# Engineering a Minibinder Against SepF

A phenylalanine sat among the helices of the binding site on the target, the cell division protein SepF from Spiroplasma, accompanied by aliphatic, aromatic and polar residues. The starting binder was an 86-residue helical miniprotein. Every structure and every effect on binding described here was computed, not measured.

Target sequence: MAAWWKIPKVSEKTETEALTTSNNPFISNKISSTFEEFSPKNYEDVEAIANALVLQKLVKLNLQNTVISDRRRIIDFLCGIAYVLNFDVKKNDIDVYEFKPNK

Starting binder sequence: SSADEKIDKVLKKFPKGLQKNYKIFLKAAMEAAGGSEDYEELAKIIEDEEKMDEILKKAGAPEEMRKEYKIHKNFLKVLAKKVFGS

Structure prediction before any mutation:
Amino acid sequence: MAAWWKIPKVSEKTETEALTTSNNPFISNKISSTFEEFSPKNYEDVEAIANALVLQKLVKLNLQNTVISDRRRIIDFLCGIAYVLNFDVKKNDIDVYEFKPNK
Amino acid sequence: SSADEKIDKVLKKFPKGLQKNYKIFLKAAMEAAGGSEDYEELAKIIEDEEKMDEILKKAGAPEEMRKEYKIHKNFLKVLAKKVFGS
């Protein structure tokens, strides 16, 4: 499977940096370094994962137990969300992905 | 319309199938709000599953697409703010 989810963040080079407050001592530190892991069975299990991305959490997605027909739908959906919310998406293995908020 | 342009700009990086679905969902919320582009009003409409389901039915959305709206509801509120909140 191709690495098609390296989302080209056309705006992240210029716009995201202007709004970043990375030096805030209460927000930027060690609390967000632990991934929440999800292993959905089908597309209906995706709501909790989407909510985690909305909350800017680190997400590790394992689709290896997911119904095969739903895997493309899930990753398409979550990568679209990641694009809008300025996440980096990394494919670690076949059907294993990490979502990290950009800072 | 200018709303179409705003929506398309934000969704341009999405896979085409998702672009179509999100555009349908956002336009359904706008229709329920009388054409409003006020993202706070749209977010309230997006939260109203009964209104959204009725409008999506009228637009010809199958039941599976209407179930997807419910799964996407919290993200759609953020998306409305991203599209119309400038």

That phenylalanine, target F77, initially met binder L18 and Y22 from helix 2 and H72 from helix 5. Other residues of helix 5 reached from target Y43 to V84, while a binder loop lay against target G80, Y83 and V84. Each design made one substitution in the template, meaning the best binder found up to that point.

## 1. L18N

With L18N in place, the target was predicted to be engaged about as well as by the template, which was kept. The helix 2 leucine had rested on target F77, whereas asparagine only grazed Y43 and F77. This hydrophobic contact apparently counted for little in the starting pose.

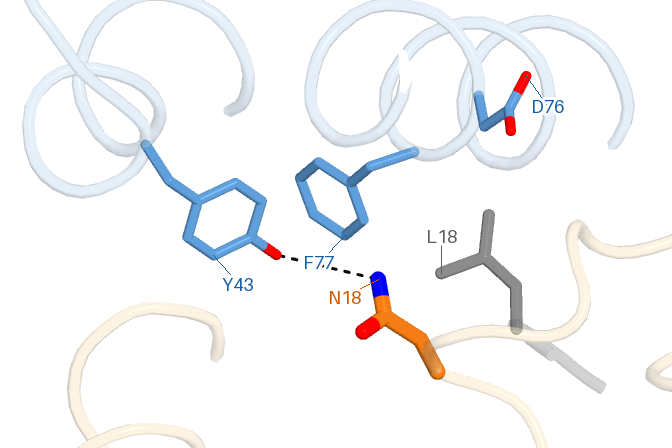
L18N is shown with the old side chain in gray, the new one in orange, and target Y43, D76 and F77 in blue. These views use one predicted model apiece and draw its polar contacts as dashes; the text counts only contacts that most of the models share.

## 2. F14H

The model indicated that F14H left the interface about as strong as before, and the template stood. The loop phenylalanine had covered target G80, Y83 and V84, while histidine retained only G80. A flat ring over glycine, which has no side chain, may have sufficed here.

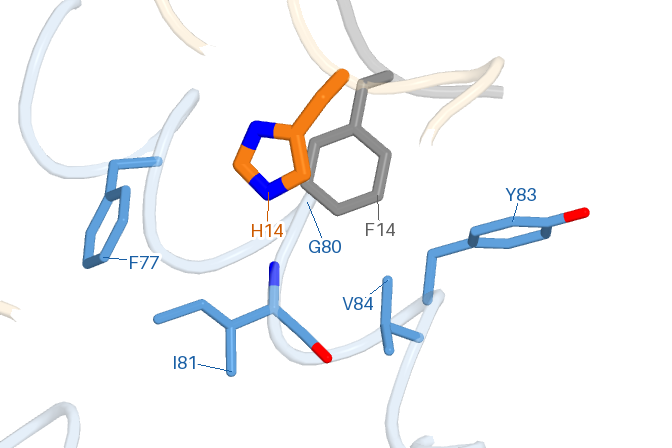
F14H is shown with target F77, G80, I81, Y83 and V84.

## 3. P15A

Predicted binding after P15A moved upward, and this design became the template. The loop proline had contacted target W5 and D76, but alanine merely brushed D76. The binder shifted, bringing its F14 onto target I81 and its F75 onto target V54, while its H72 lost a hydrogen bond to target Y43. Removing proline's backbone constraint may have allowed better hydrophobic seating.

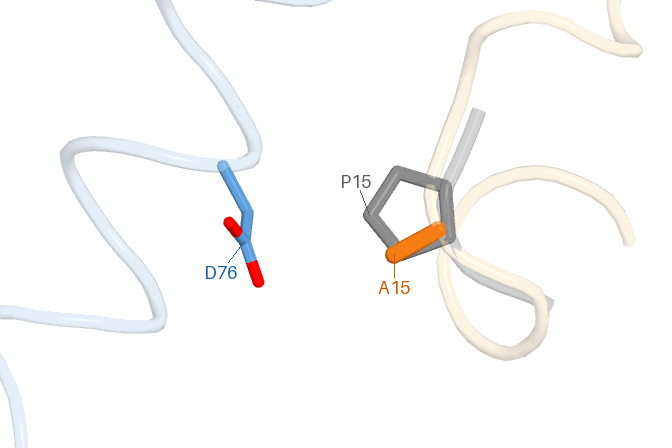
P15A is shown near target D76, with the old binder laid onto the new pose.

## 4. E47R

Computationally, the binder carrying E47R bound unfavorably compared with the template and was set aside. Neither residue at this helix 3 position made steady target contact. Nevertheless, the pose moved: binder H72 regained its hydrogen bond to target Y43, but binder F14 left target I81, and binder Y22 and I71 left target F77. The charge reversal presumably acted indirectly.

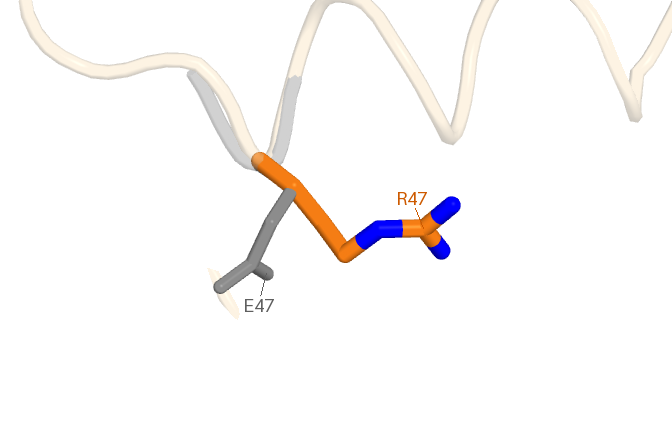
Binder substitution E47R is shown with the old binder laid onto the new pose.

## 5. F14Y

After F14Y, the binder was predicted to hold the target far more loosely than the template did. The loop phenylalanine had fitted against target G80, I81 and V84, and the variant could not be placed reliably. Since the smaller, polar histidine had been tolerated earlier, tyrosine's extra length was a likelier cause than polarity alone.

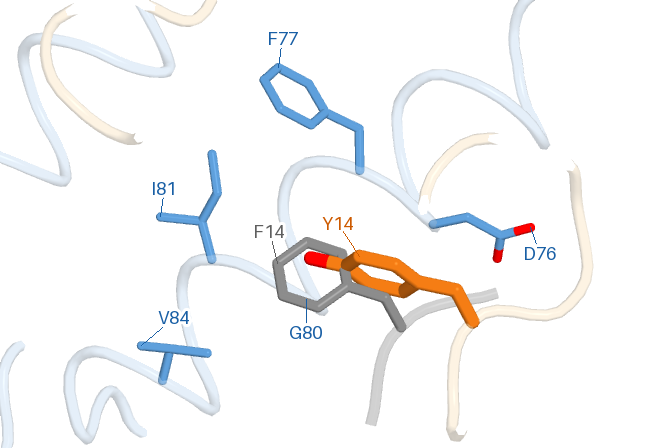
F14Y is overlaid on the template's pose beside target G80, I81 and V84.

## 6. K82I

With K82I in place, modelled engagement of the target was far poorer than the template's. This helix 5 lysine had lain against target V84 and hydrogen-bonded to its backbone. An isoleucine side chain cannot donate that bond, which may partly explain why no dependable arrangement emerged.

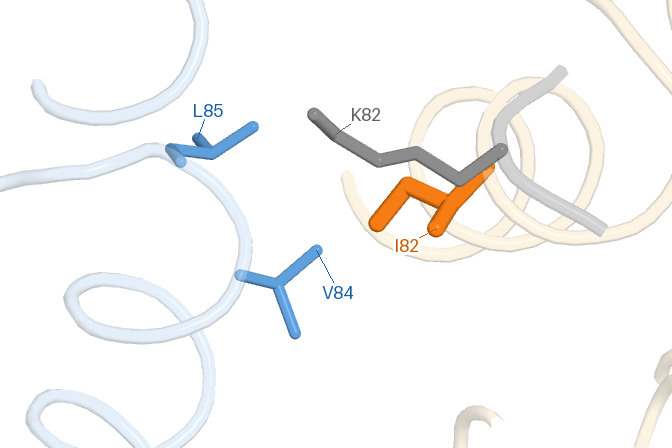
K82I is overlaid on the template's pose beside target V84 and L85.

## 7. V78M

The model indicated that V78M greatly weakened the interface. Valine in helix 5 had touched target L85, but with methionine the binder's placement became uncertain. The longer side chain may have lacked room.

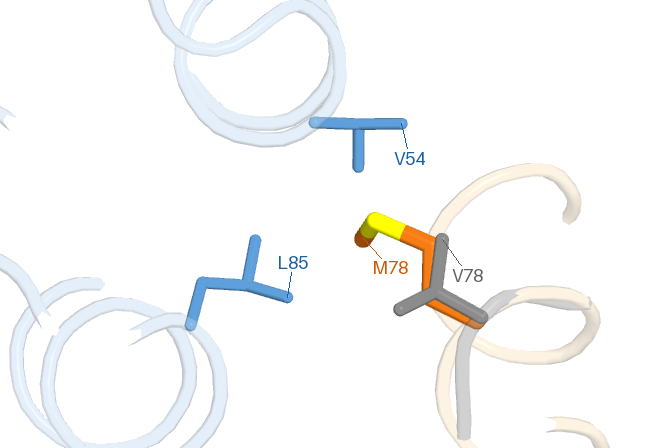
V78M is overlaid on the template's pose beside target V54 and L85.

## 8. N21E

Predicted binding after N21E moved sharply upward, giving a new template that also retained P15A. Neither residue at this helix 2 position steadily touched the target. As the pose shifted, binder Y22 drew back from target F77, V78 left target L85, and K82 lost its hydrogen bond to target V84. These losses did not explain the gain, although the added negative charge might have acted at a distance.

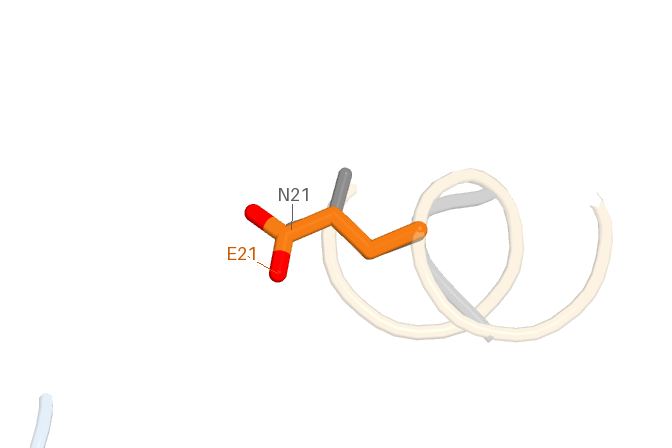
N21E is shown with the old binder laid onto the new pose.

## 9. L18N

Computationally, the binder carrying L18N now bound very unfavorably compared with the template. Leucine had contacted target F77, while asparagine found no steady partner. The binder moved, separating its F14 from target I81 and its F75 from target V54. A substitution tolerated in the starting design was thus costly here, suggesting that the newer pose relied more on leucine.

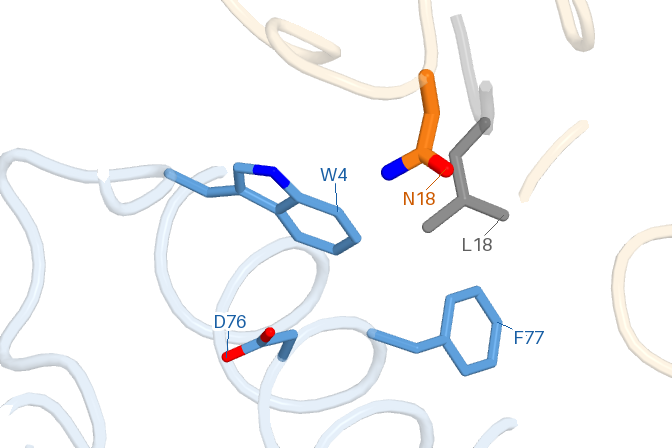
L18N is shown with target W4, D76 and F77.

## 10. H72I

After H72I, the binder's predicted hold was much looser than the template's. Both side chains reached target F77 from helix 5, but the pose changed. Binder I71 lost target V46 and F77, and binder K70 lost target E47, although binder E68 gained a hydrogen bond to target Y43. A branched side chain perhaps seated the helix differently from a flat ring.

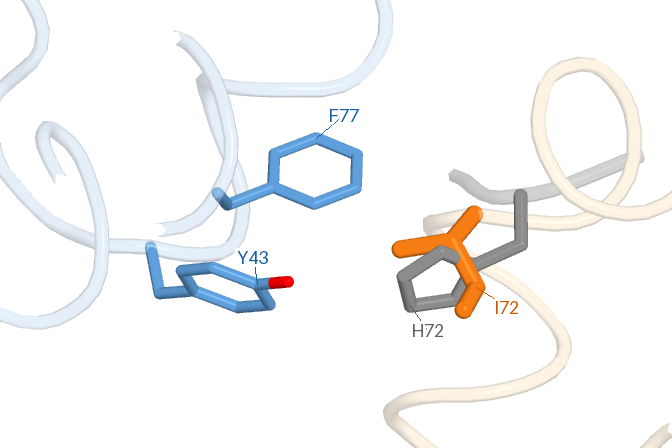
H72I is shown with target Y43 and F77.

## 11. A80V

With A80V in place, the target was engaged better in the prediction, and the substitution joined the template. Neither alanine nor valine at this helix 5 position made steady target contact, but binder F75 now also reached target L85. Valine may have adjusted packing within the binder.

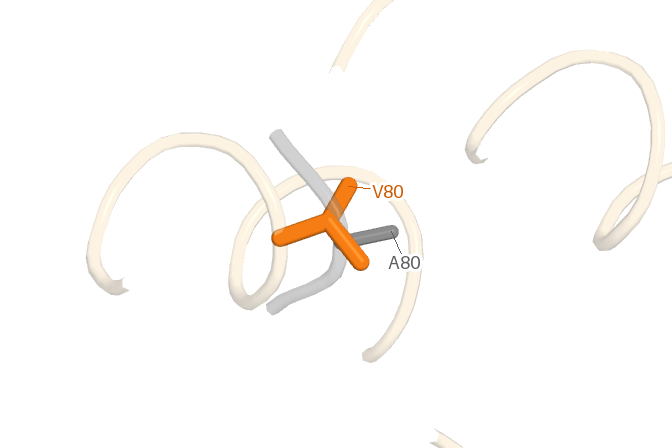
A80V is shown with no target residue close enough to be drawn.

## 12. E68D

The model indicated that E68D weakened the interface. Glutamate in helix 5 had leaned on target Y43 and formed a salt bridge with R73, and aspartate kept neither interaction. It carried the same charge but, being one methylene shorter, probably lacked the reach.

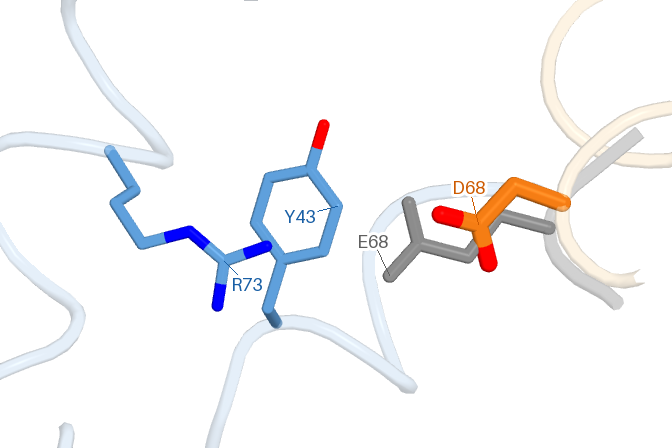
E68D is shown with target Y43 and R73.

## 13. F75I

Predicted binding after F75I fell steeply relative to the template. The helix 5 phenylalanine had spanned target V54, I81, V84 and L85, whereas isoleucine met F77 and I81. In the shifted pose, binder L79 and K82 gained interactions with target V84, but binder V10, E68 and N74 lost packing against target V84, Y43 and N51, respectively. This broad hydrophobic patch seemed to need the ring's coverage.

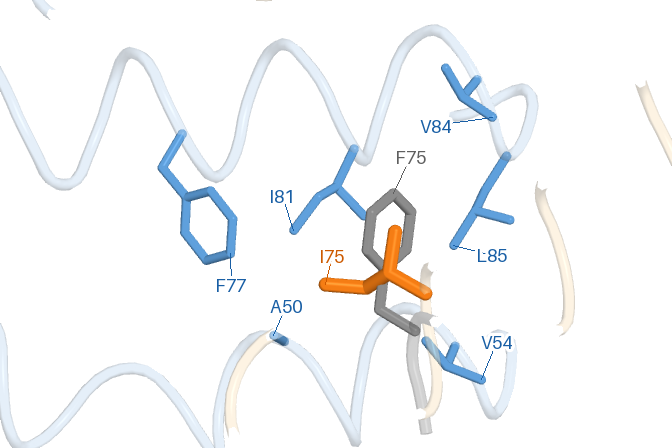
F75I is shown with target V54, F77, I81, V84 and L85.

## 14. I71M

Computationally, the binder carrying I71M bound far less favorably than the template. Isoleucine in helix 5 had nestled among target Y43, V46, E47 and F77, while methionine touched only Y43 and E44. Binder V10 and K70 also lost their contacts, though H72 gained a hydrogen bond to target Y43. Compact branching apparently suited this spot better than a flexible chain.

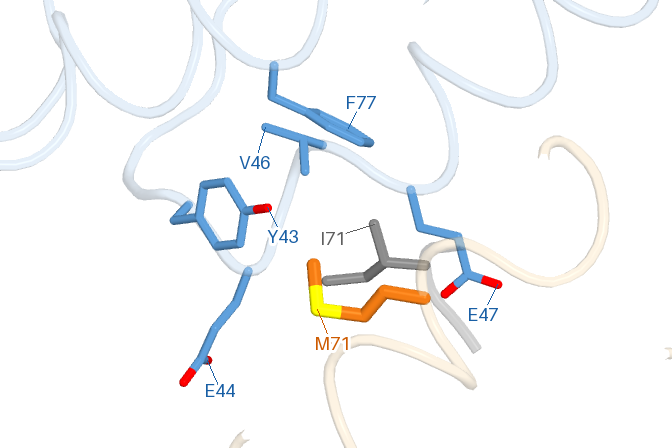
I71M is shown with target Y43, E44, V46, E47 and F77.

## 15. H72W

After H72W, the binder was expected to hold on far more loosely than the template. Tryptophan kept histidine's contact with target F77 and hydrogen-bonded to Y43. Binder E21 also gained a salt bridge with target R73, and binder Y22 met F77. However, binder V10, F14 and K70 lost target V84, I81 and E47, respectively. The bulky ring may have added local contacts at the expense of the wider fit.

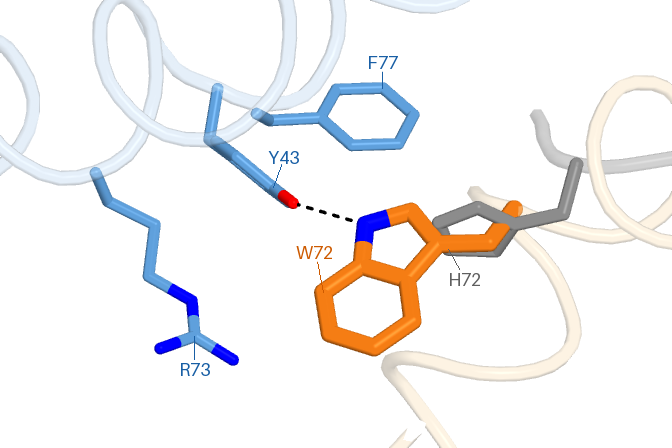
H72W is shown with target Y43, R73 and F77.

## 16. Y22I

With Y22I in place, predicted engagement roughly matched that of the template, which was retained. The helix 2 tyrosine had only skimmed target F77, and isoleucine made no steady contact. Binder I71 lost target F77 and binder F75 lost target V54 without evident cost, so these individual contacts appeared dispensable.

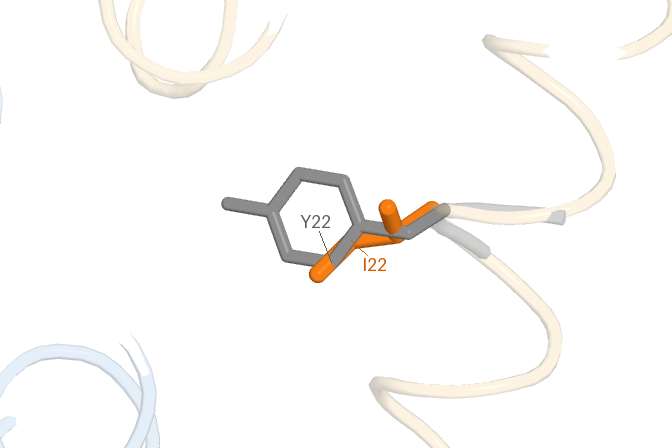
Y22I is shown with the old binder laid onto the new pose.

## The resulting binder

The best design was design 11, which combined P15A, N21E and A80V. It was predicted to bind far better than the starting binder, with a confidently modelled interface.

Final binder sequence: SSADEKIDKVLKKFAKGLQKEYKIFLKAAMEAAGGSEDYEELAKIIEDEEKMDEILKKAGAPEEMRKEYKIHKNFLKVLVKKVFGS

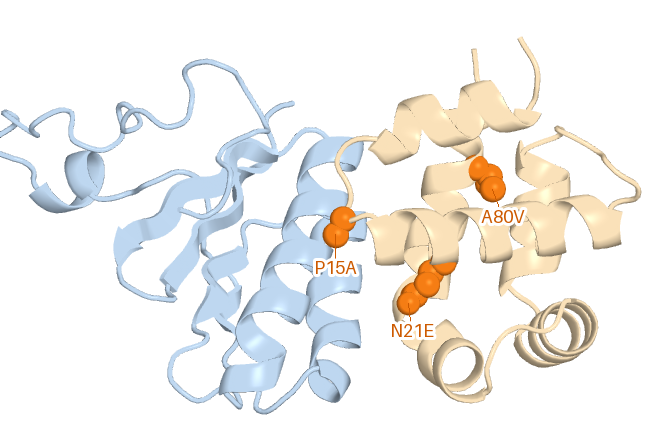
The final complex is shown with the target in pale blue, the binder in pale orange, and the side chains changed by P15A, N21E and A80V as orange spheres.

The predictions favored an interface carried mainly by binder helix 5: aromatic F75 over target V54, I81, V84 and L85, branched I71 beside target Y43 and V46, and the modest ring of H72 on target F77. Binder F14 and L18 added hydrophobic cover over target G80 and F77, respectively. Among polar residues, they favored binder E68, long enough to reach target R73, and K82 beside target V84. Binder N74 hydrogen-bonded to target N51 but was never varied.

The gains came from alanine at binder position 15, glutamate at 21 and valine at 80, all with little or no direct target contact. The predictions argued against longer or bulkier side chains at binder positions 14, 72 and 78, isoleucine at 72, 75 or 82, methionine at 71, a shorter acid at 68, arginine at 47 and, in the later pose, asparagine at 18.